# Side-chain swaps in a minibinder against an HTH cro/C1-type domain-containing protein

The binder covered a surface of the target, an HTH cro/C1-type domain-containing protein, where helices presented leucines, a valine and a phenylalanine. Loops around this nonpolar patch offered aromatic rings, charged groups and exposed backbone. Two helices of the 64-residue binder lay against it.

Target sequence: MIAFRYMLQQCGLSQDEAATFLETTPNQITAWCGTETKVPWHILDILANLYEQIRETANDTADTLTEELLSYGYDDIKNMPDDFTGFSKLPCRGAKLACVGMTVLLASRPLPDNWKNK

Starting binder: SRKELEDKIERLTGILAIAKHRKDRLQKKVEKEGKKASKEDRDELEGRIALVKAVKAVIKDLKA

Predicted structure:
Amino acid sequence: MIAFRYMLQQCGLSQDEAATFLETTPNQITAWCGTETKVPWHILDILANLYEQIRETANDTADTLTEELLSYGYDDIKNMPDDFTGFSKLPCRGAKLACVGMTVLLASRPLPDNWKNK
Amino acid sequence: SRKELEDKIERLTGILAIAKHRKDRLQKKVEKEGKKASKEDRDELEGRIALVKAVKAVIKDLKA
Repeated sequence: MIAFRYMLQQCGLSQDEAATFLETTPNQITAWCGTETKVPWHILDILANLYEQIRETANDTADTLTEELLSYGYDDIKNMPDDFTGFSKLPCRGAKLACVGMTVLLASRPLPDNWKNK
Repeated sequence: SRKELEDKIERLTGILAIAKHRKDRLQKKVEKEGKKASKEDRDELEGRIALVKAVKAVIKDLKA
């Protein structure tokens, strides 16, 4: 299934990381990336759940950073609470890096016009 | 426009300062705890380090 390779890429998984996460072999991952292979539906469901976890973590991280910027600016960064965790819940480095990339994209979006004047 | 670019760089510089502060706090905790530091904190720190690097890279590209 050609789409399987794209799904792994969206989750940031290398072939070795995918094999570990999906509890299979690198050879099985390569086979599932093949044009004519069928992928079991529960494997696709596991990847969909991982993608949702990555996206949710990225949204929460970007929102937290943006809210802290709007609340503190540069005035009192040292007093900011550190009550957010998210990257530790992701299963491997590739998923964390995919999440980081999404976080930067989300945090780069325009803020309200008066964000500096709060 | 140039003004829009400068505003984006300023916003991301603020985001970087916050992300770096959060990374530095956790890094100090992990260093203080040494071998007793939890896997959760080590894994979280890995992500915070990567985030700081990614924001720095974007700012550098925007300034080029």

Every structure here was modelled, and every verdict on binding was a prediction from the modelled interface, not a measurement. Each step was built on and compared with the baseline, the best design up to that point.

## Step 1. Positions 14 and 50

The swaps were G to N at position 14, in the binder's first helix, and A to Q at position 50, in its second. G14 had a backbone hydrogen bond to target Y74, and A50 grazed target L97 and V100.

The pair was computed to be unfavorable and was dropped. N14 added contact with target L69 and Y74, and Q50 rested on L97 and V100, but binder E46 lost its salt bridge to target K96. Polar amides may have suited these largely nonpolar spots poorly, though neither swap was tested alone.

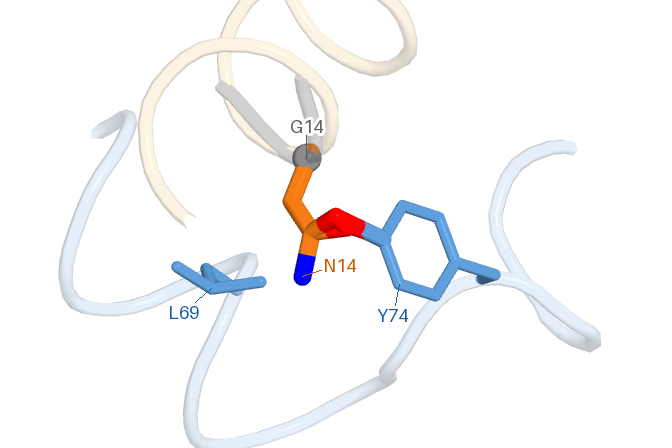
G to N at position 14 beside target L69 and Y74, with the old side chain gray, the new one orange and the target's residues blue. Only one of the repeated predictions is pictured each time, with dashes for its possible hydrogen bonds; the text goes by what most predictions agree on, which may be fewer bonds.

## Step 2. Position 50

The swap was A to P at position 50, where the alanine had only brushed target L97 and V100.

This gave a better predicted binder, which became the baseline. P50 sat against both residues, and binder K8 and R11 gained hydrogen bonds to the backbone of target A107 to R109. Proline often strains a helix, but here its compact nonpolar ring may have filled a gap or adjusted how the binder sat.

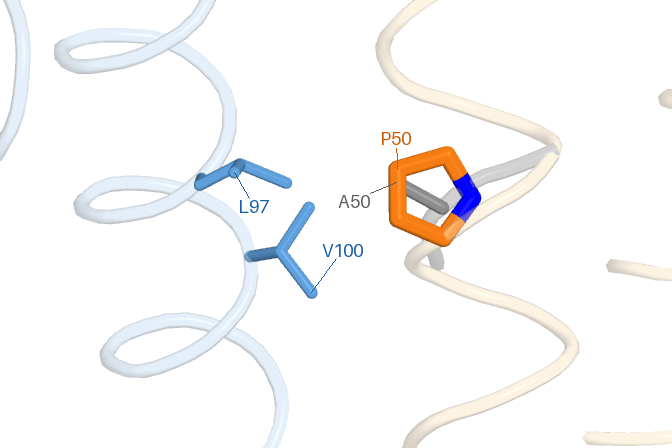
A to P at position 50, with target L97 and V100.

## Step 3. Positions 10 and 25

Two swaps were made in the first helix, E to A at position 10 and R to M at position 25. E10 had grazed target Y74, and R25 had formed a salt bridge with target D82.

Predicted binding was essentially unchanged, so the baseline stood. Neither new residue kept a lasting hold on the target. The salt bridge seemed dispensable, perhaps because water competes well for such charges.

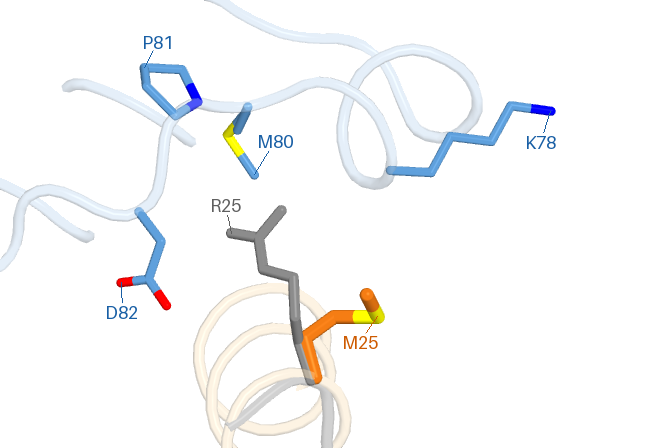
R to M at position 25, with target K78, M80, P81 and D82.

## Step 4. Position 11

The swap was R to E at position 11. The arginine had hydrogen-bonded to the backbone of target A107, S108 and R109.

The charge reversal was computed to be neutral and was not kept. E11 lay against target L111 and W115, while binder E10 gained contact with target W115 and K116. These contacts may have offset the lost hydrogen bonds.

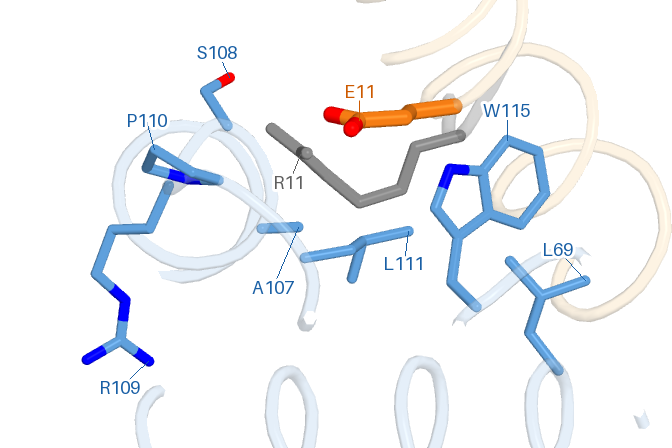
E in place of R at position 11, near target A107 to L111 and W115.

## Step 5. Position 11

The same arginine, with its bonds to the target backbone, was changed from R to Y at position 11.

The result was neither a better nor a poorer predicted binder, and R11 stayed. Y11 hydrogen-bonded to target T66 and touched L69, L111, P112 and W115. The site evidently had room for a ring, but covering more surface brought no computed gain.

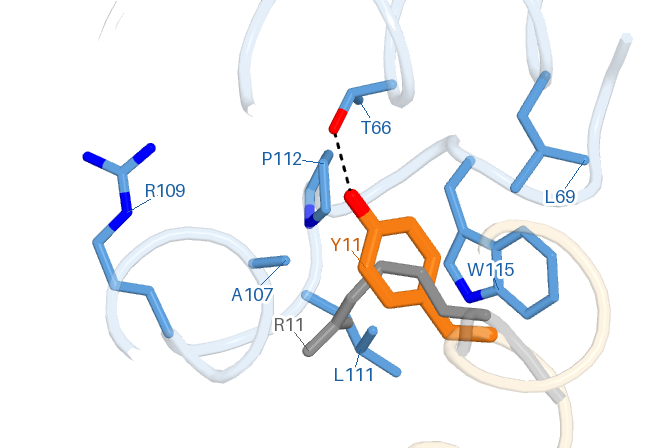
R to Y at position 11, with target T66, L69, L111, P112 and W115.

## Step 6. Positions 8 and 46

The swaps were K to G at position 8 and E to H at position 46. K8, in the first helix, had hydrogen-bonded to the backbone of target S108. E46, in the second, had formed salt bridges with target R93 and K96.

Together they were predicted to destabilize the complex, and both were discarded. G8 lost touch with the target, and H46 leaned on K96 without a salt bridge. The missing charge pairing, the missing hydrogen bond or glycine's weak helix preference could each have contributed.

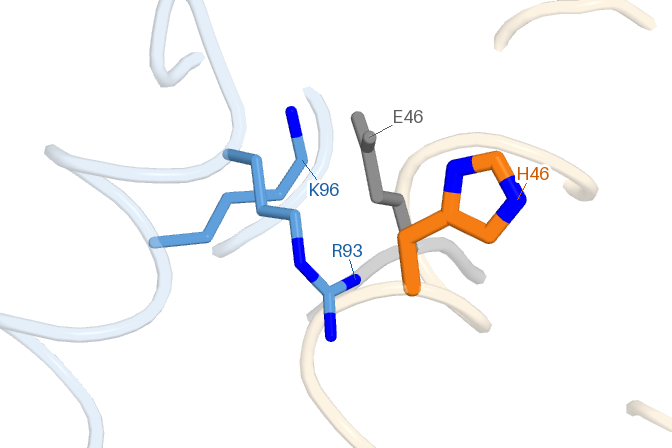
E to H at position 46, with target R93 and K96.

## Step 7. Position 8

The swap was K to R at position 8, replacing the lysine that bonded to the backbone of target S108.

The computed effect was negligible, and the baseline kept K8. R8 only skimmed S108, which suggested that the lysine's hydrogen bond was worth little alone.

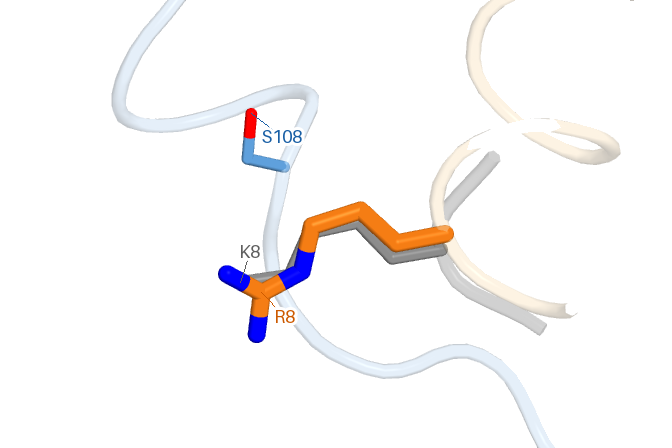
K to R at position 8, next to target S108.

## Step 8. Position 43

In the second helix, the swap was D to S at position 43. The aspartate had rested against target S88.

Predicted stability held level, and the swap was not adopted. S43 kept that contact and hydrogen-bonded to target K96. A small polar side chain apparently served as well as an acidic one.

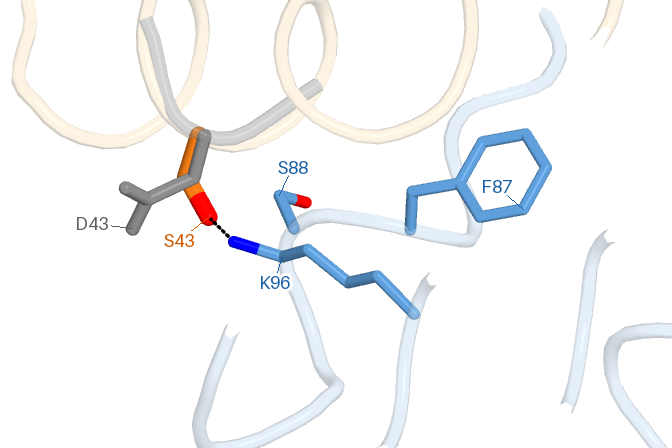
D to S at position 43, with target F87, S88 and K96.

## Step 9. Position 51

The swap was L to T at position 51. This second-helix leucine had nestled against target F87, V100 and T103.

The threonine variant was a poorer predicted binder and was set aside. T51 made only faint contact with target F87, V100 and V104. Being shorter and partly polar, it probably left this hydrophobic patch underfilled.

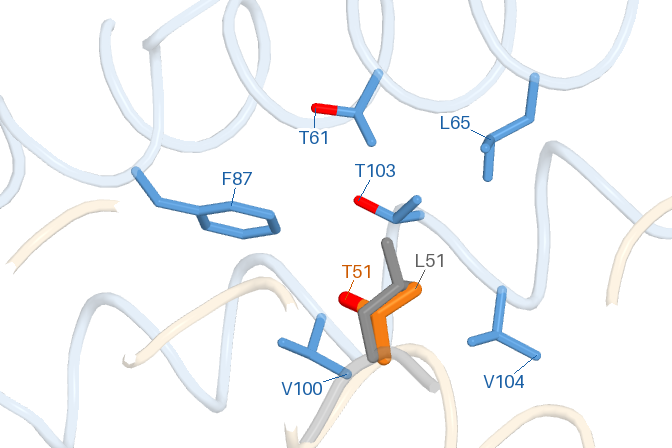
L to T at position 51, facing target F87, V100, T103 and V104.

## Step 10. Position 48

The swap was R to W at position 48, in the second helix. R48 had formed a salt bridge with target D82, hydrogen-bonded to the F84 backbone and touched F87.

The change was predicted to stabilize the complex, and it entered the baseline. W48 gave up the polar bonds and settled against target L65, F84 and F87. Burying an indole among these nonpolar groups plausibly outweighed the loss, although contacts also shifted along the first helix.

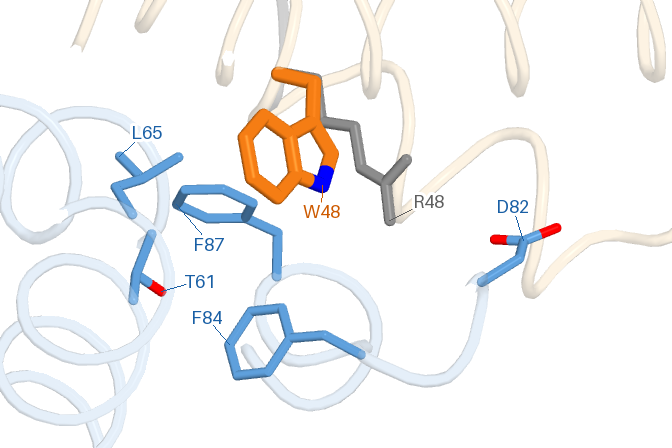
R to W at position 48, with target L65, D82, F84 and F87.

## Step 11. Positions 8 and 25

The swaps were K to L at position 8 and R to H at position 25. K8 now just grazed target S108. R25 bonded to the backbone of target M80 and P81 and paired with D82.

This combination was computed to be about as favorable as the baseline and was not carried forward. L8 lay against S108, and H25 hydrogen-bonded to D82. As in step 3, the salt bridge from position 25 appeared replaceable.

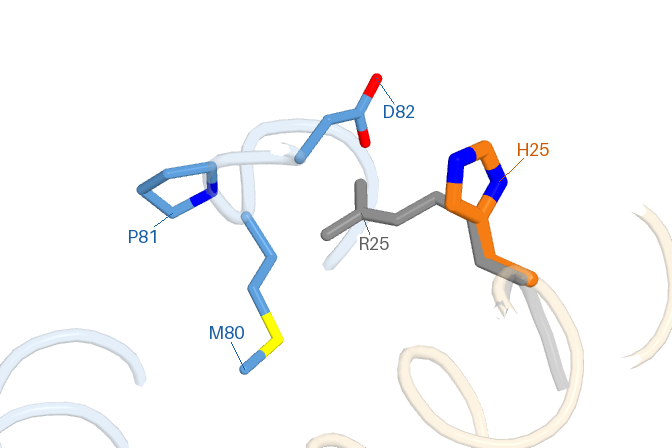
R to H at position 25, with target M80, P81 and D82.

## Step 12. Position 51

The swap was L to F at position 51, where leucine contacted target F87, V100 and T103.

No clear change in stability was predicted, so L51 remained. F51 kept those partners and also reached target L65 and V104. Taken with step 9, this suggested that the site needed nonpolar bulk and that leucine already supplied enough.

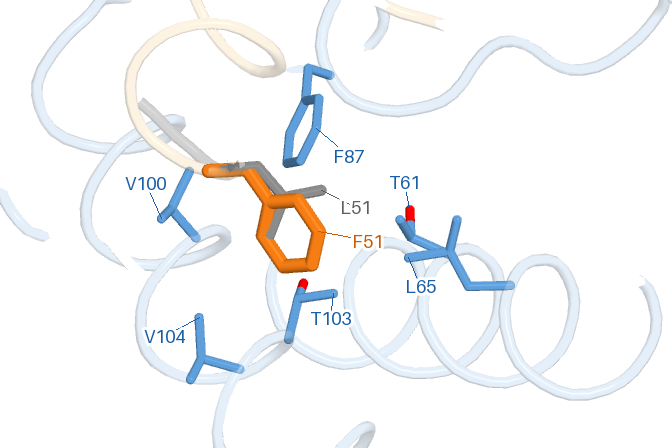
L to F at position 51, among target L65, F87, V100, T103 and V104.

## Step 13. Positions 8 and 11

The swaps were K to R at position 8 and R to Q at position 11. K8 had lightly touched target S108, while R11 bonded to the S108 backbone and lay against target P110.

The pair was computed to be favorable and formed the new baseline. R8 took over the contacts with S108 and P110. Q11 hydrogen-bonded to the backbone of target A107 and R109 while resting on L111 and W115. The two may have shared this stretch more effectively. Arginine at position 8 had been neutral on an earlier baseline and glutamine was never tried alone, so the credit could not be divided.

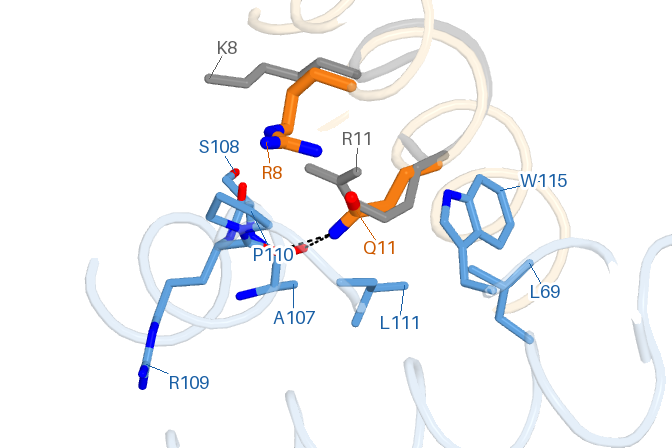
R to Q at position 11 and K to R at position 8, along target A107 to L111 and W115.

## Step 14. Positions 8 and 50

The swaps were R to G at position 8 and P to K at position 50. R8 had engaged target S108 and P110, and P50 had rested on target L97.

This was a far poorer predicted binder, and neither swap survived. G8 no longer held the target. K50 still touched L97 but brought its positive charge near target R93, and binder E46 lost its salt bridge to target K96. Repulsion and the loss of the position 8 side chain probably both mattered, though their shares were unresolved.

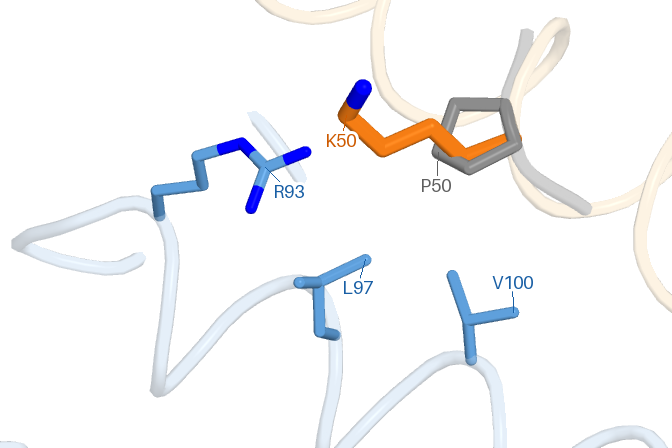
P to K at position 50, with target R93, L97 and V100.

## Step 15. Position 48

The swap was W to R at position 48, restoring the starting residue. W48 had lain against target L65, F84 and F87.

The reversal was computed to be roughly neutral, and W48 was retained. R48 recovered its bonds to target D82 and F84, and binder R22 also paired with D82, perhaps compensating for the lost ring. The tryptophan's advantage in step 10 thus seemed to depend on the rest of the design.

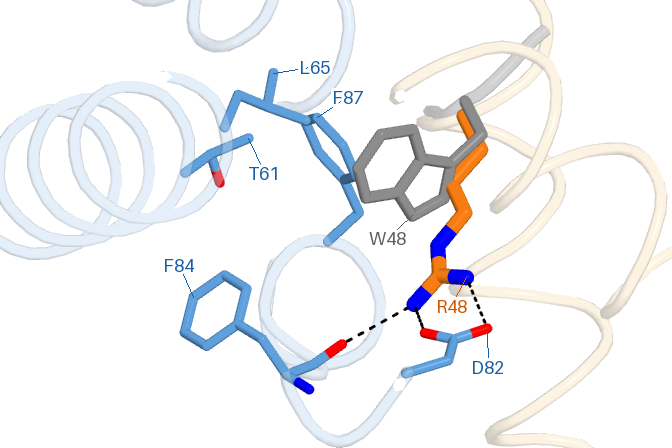
W to R at position 48, with target L65, D82, F84 and F87.

## Step 16. Position 18

The swap was I to V at position 18. This first-helix isoleucine had touched target L65, E68, L69, I77 and M80.

The valine variant was a comparable predicted binder, leaving the baseline as it was. V18 lost only I77, so the contacts that mattered were probably within reach of the shorter side chain.

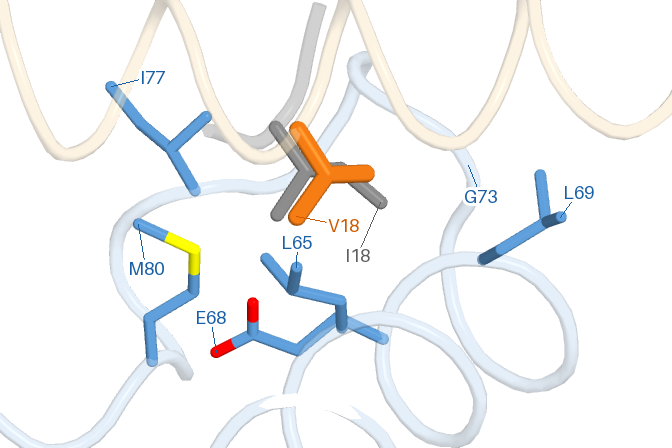
I to V at position 18, with target L65, E68, L69, I77 and M80.

## Step 17. Positions 11 and 21

The swaps, both in the first helix, were Q to F at position 11 and H to K at position 21. Q11 had bonded to the backbone of target A107 and R109 and touched L111 and W115. H21 had leaned on target I77 and M80.

These were predicted to destabilize the complex and were rejected. F11 contacted target T66, L69, L111 and W115 but lacked the hydrogen bonds. K21 kept the histidine's partners and bonded to the backbone of target Y74. Losing the glutamine's bonds or placing a charge beside nonpolar residues may have been costly. Since tyrosine had been tolerated at position 11, the ring could not simply be blamed.

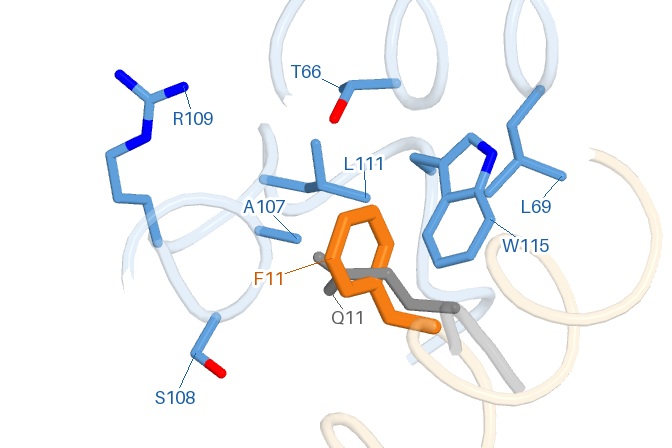
Q to F at position 11, with target T66, L69, A107, R109, L111 and W115.

## Step 18. Position 10

The swap was E to D at position 10. E10 had a backbone hydrogen bond to target Y74, touched W115 and formed a salt bridge with K116.

The shorter acid made no appreciable difference to predicted binding, and E10 stayed. D10 lost the bond to Y74 but kept W115 and the salt bridge, suggesting that either length would serve.

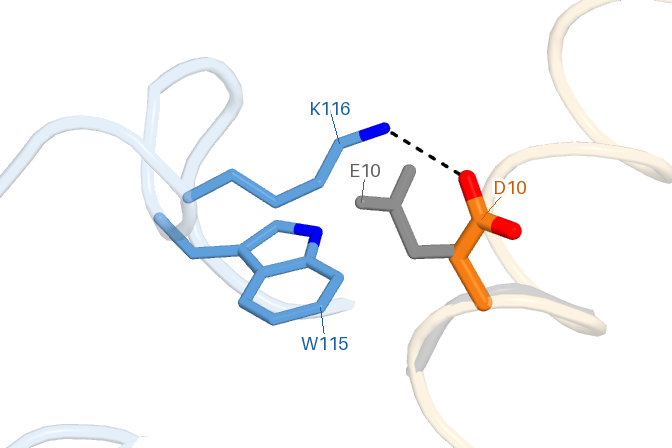
E to D at position 10, with target W115 and K116.

## The final design

The best design was the baseline from step 13, carrying R8, Q11, W48 and P50. It was a far better predicted binder than the start, and its interface was modelled with confidence.

Final binder: SRKELEDRIEQLTGILAIAKHRKDRLQKKVEKEGKKASKEDRDELEGWIPLVKAVKAVIKDLKA

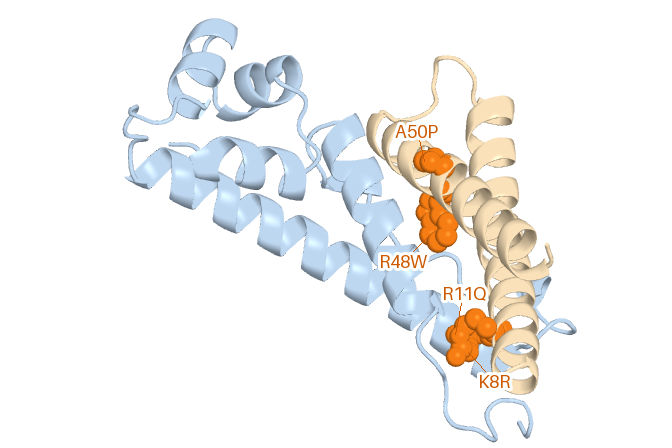
The whole final complex, with the target pale blue, the binder pale orange and the side chains that differ from the start as orange spheres.

## What this target wants from a binder

The predictions favored a nonpolar center. Binder position 51 needed a large hydrophobic side chain, L or F, against target F87, V100 and T103. Position 18 accepted I or V against target L65, L69 and M80, and proline outperformed alanine at position 50 beside target L97. Tryptophan at position 48 suited target L65, F84 and F87, although arginine matched it in the final setting.

Around that center, the models favored R8 and Q11 together, hydrogen-bonding to the backbone of target A107 to R109. Binder E44, never varied, bonded to the backbone of target G86 to S88. An acid at binder position 46 looked worth keeping, since its salt bridge to target K96 vanished in several poorer predicted binders. Binder positions 10, 25 and 43 were tolerant.

The clearest thing to avoid was a small polar residue at position 51. The predictions also argued against G at position 8, Q or K at position 50, N at position 14, H at position 46, and F11 combined with K21, though these warnings all came from paired swaps.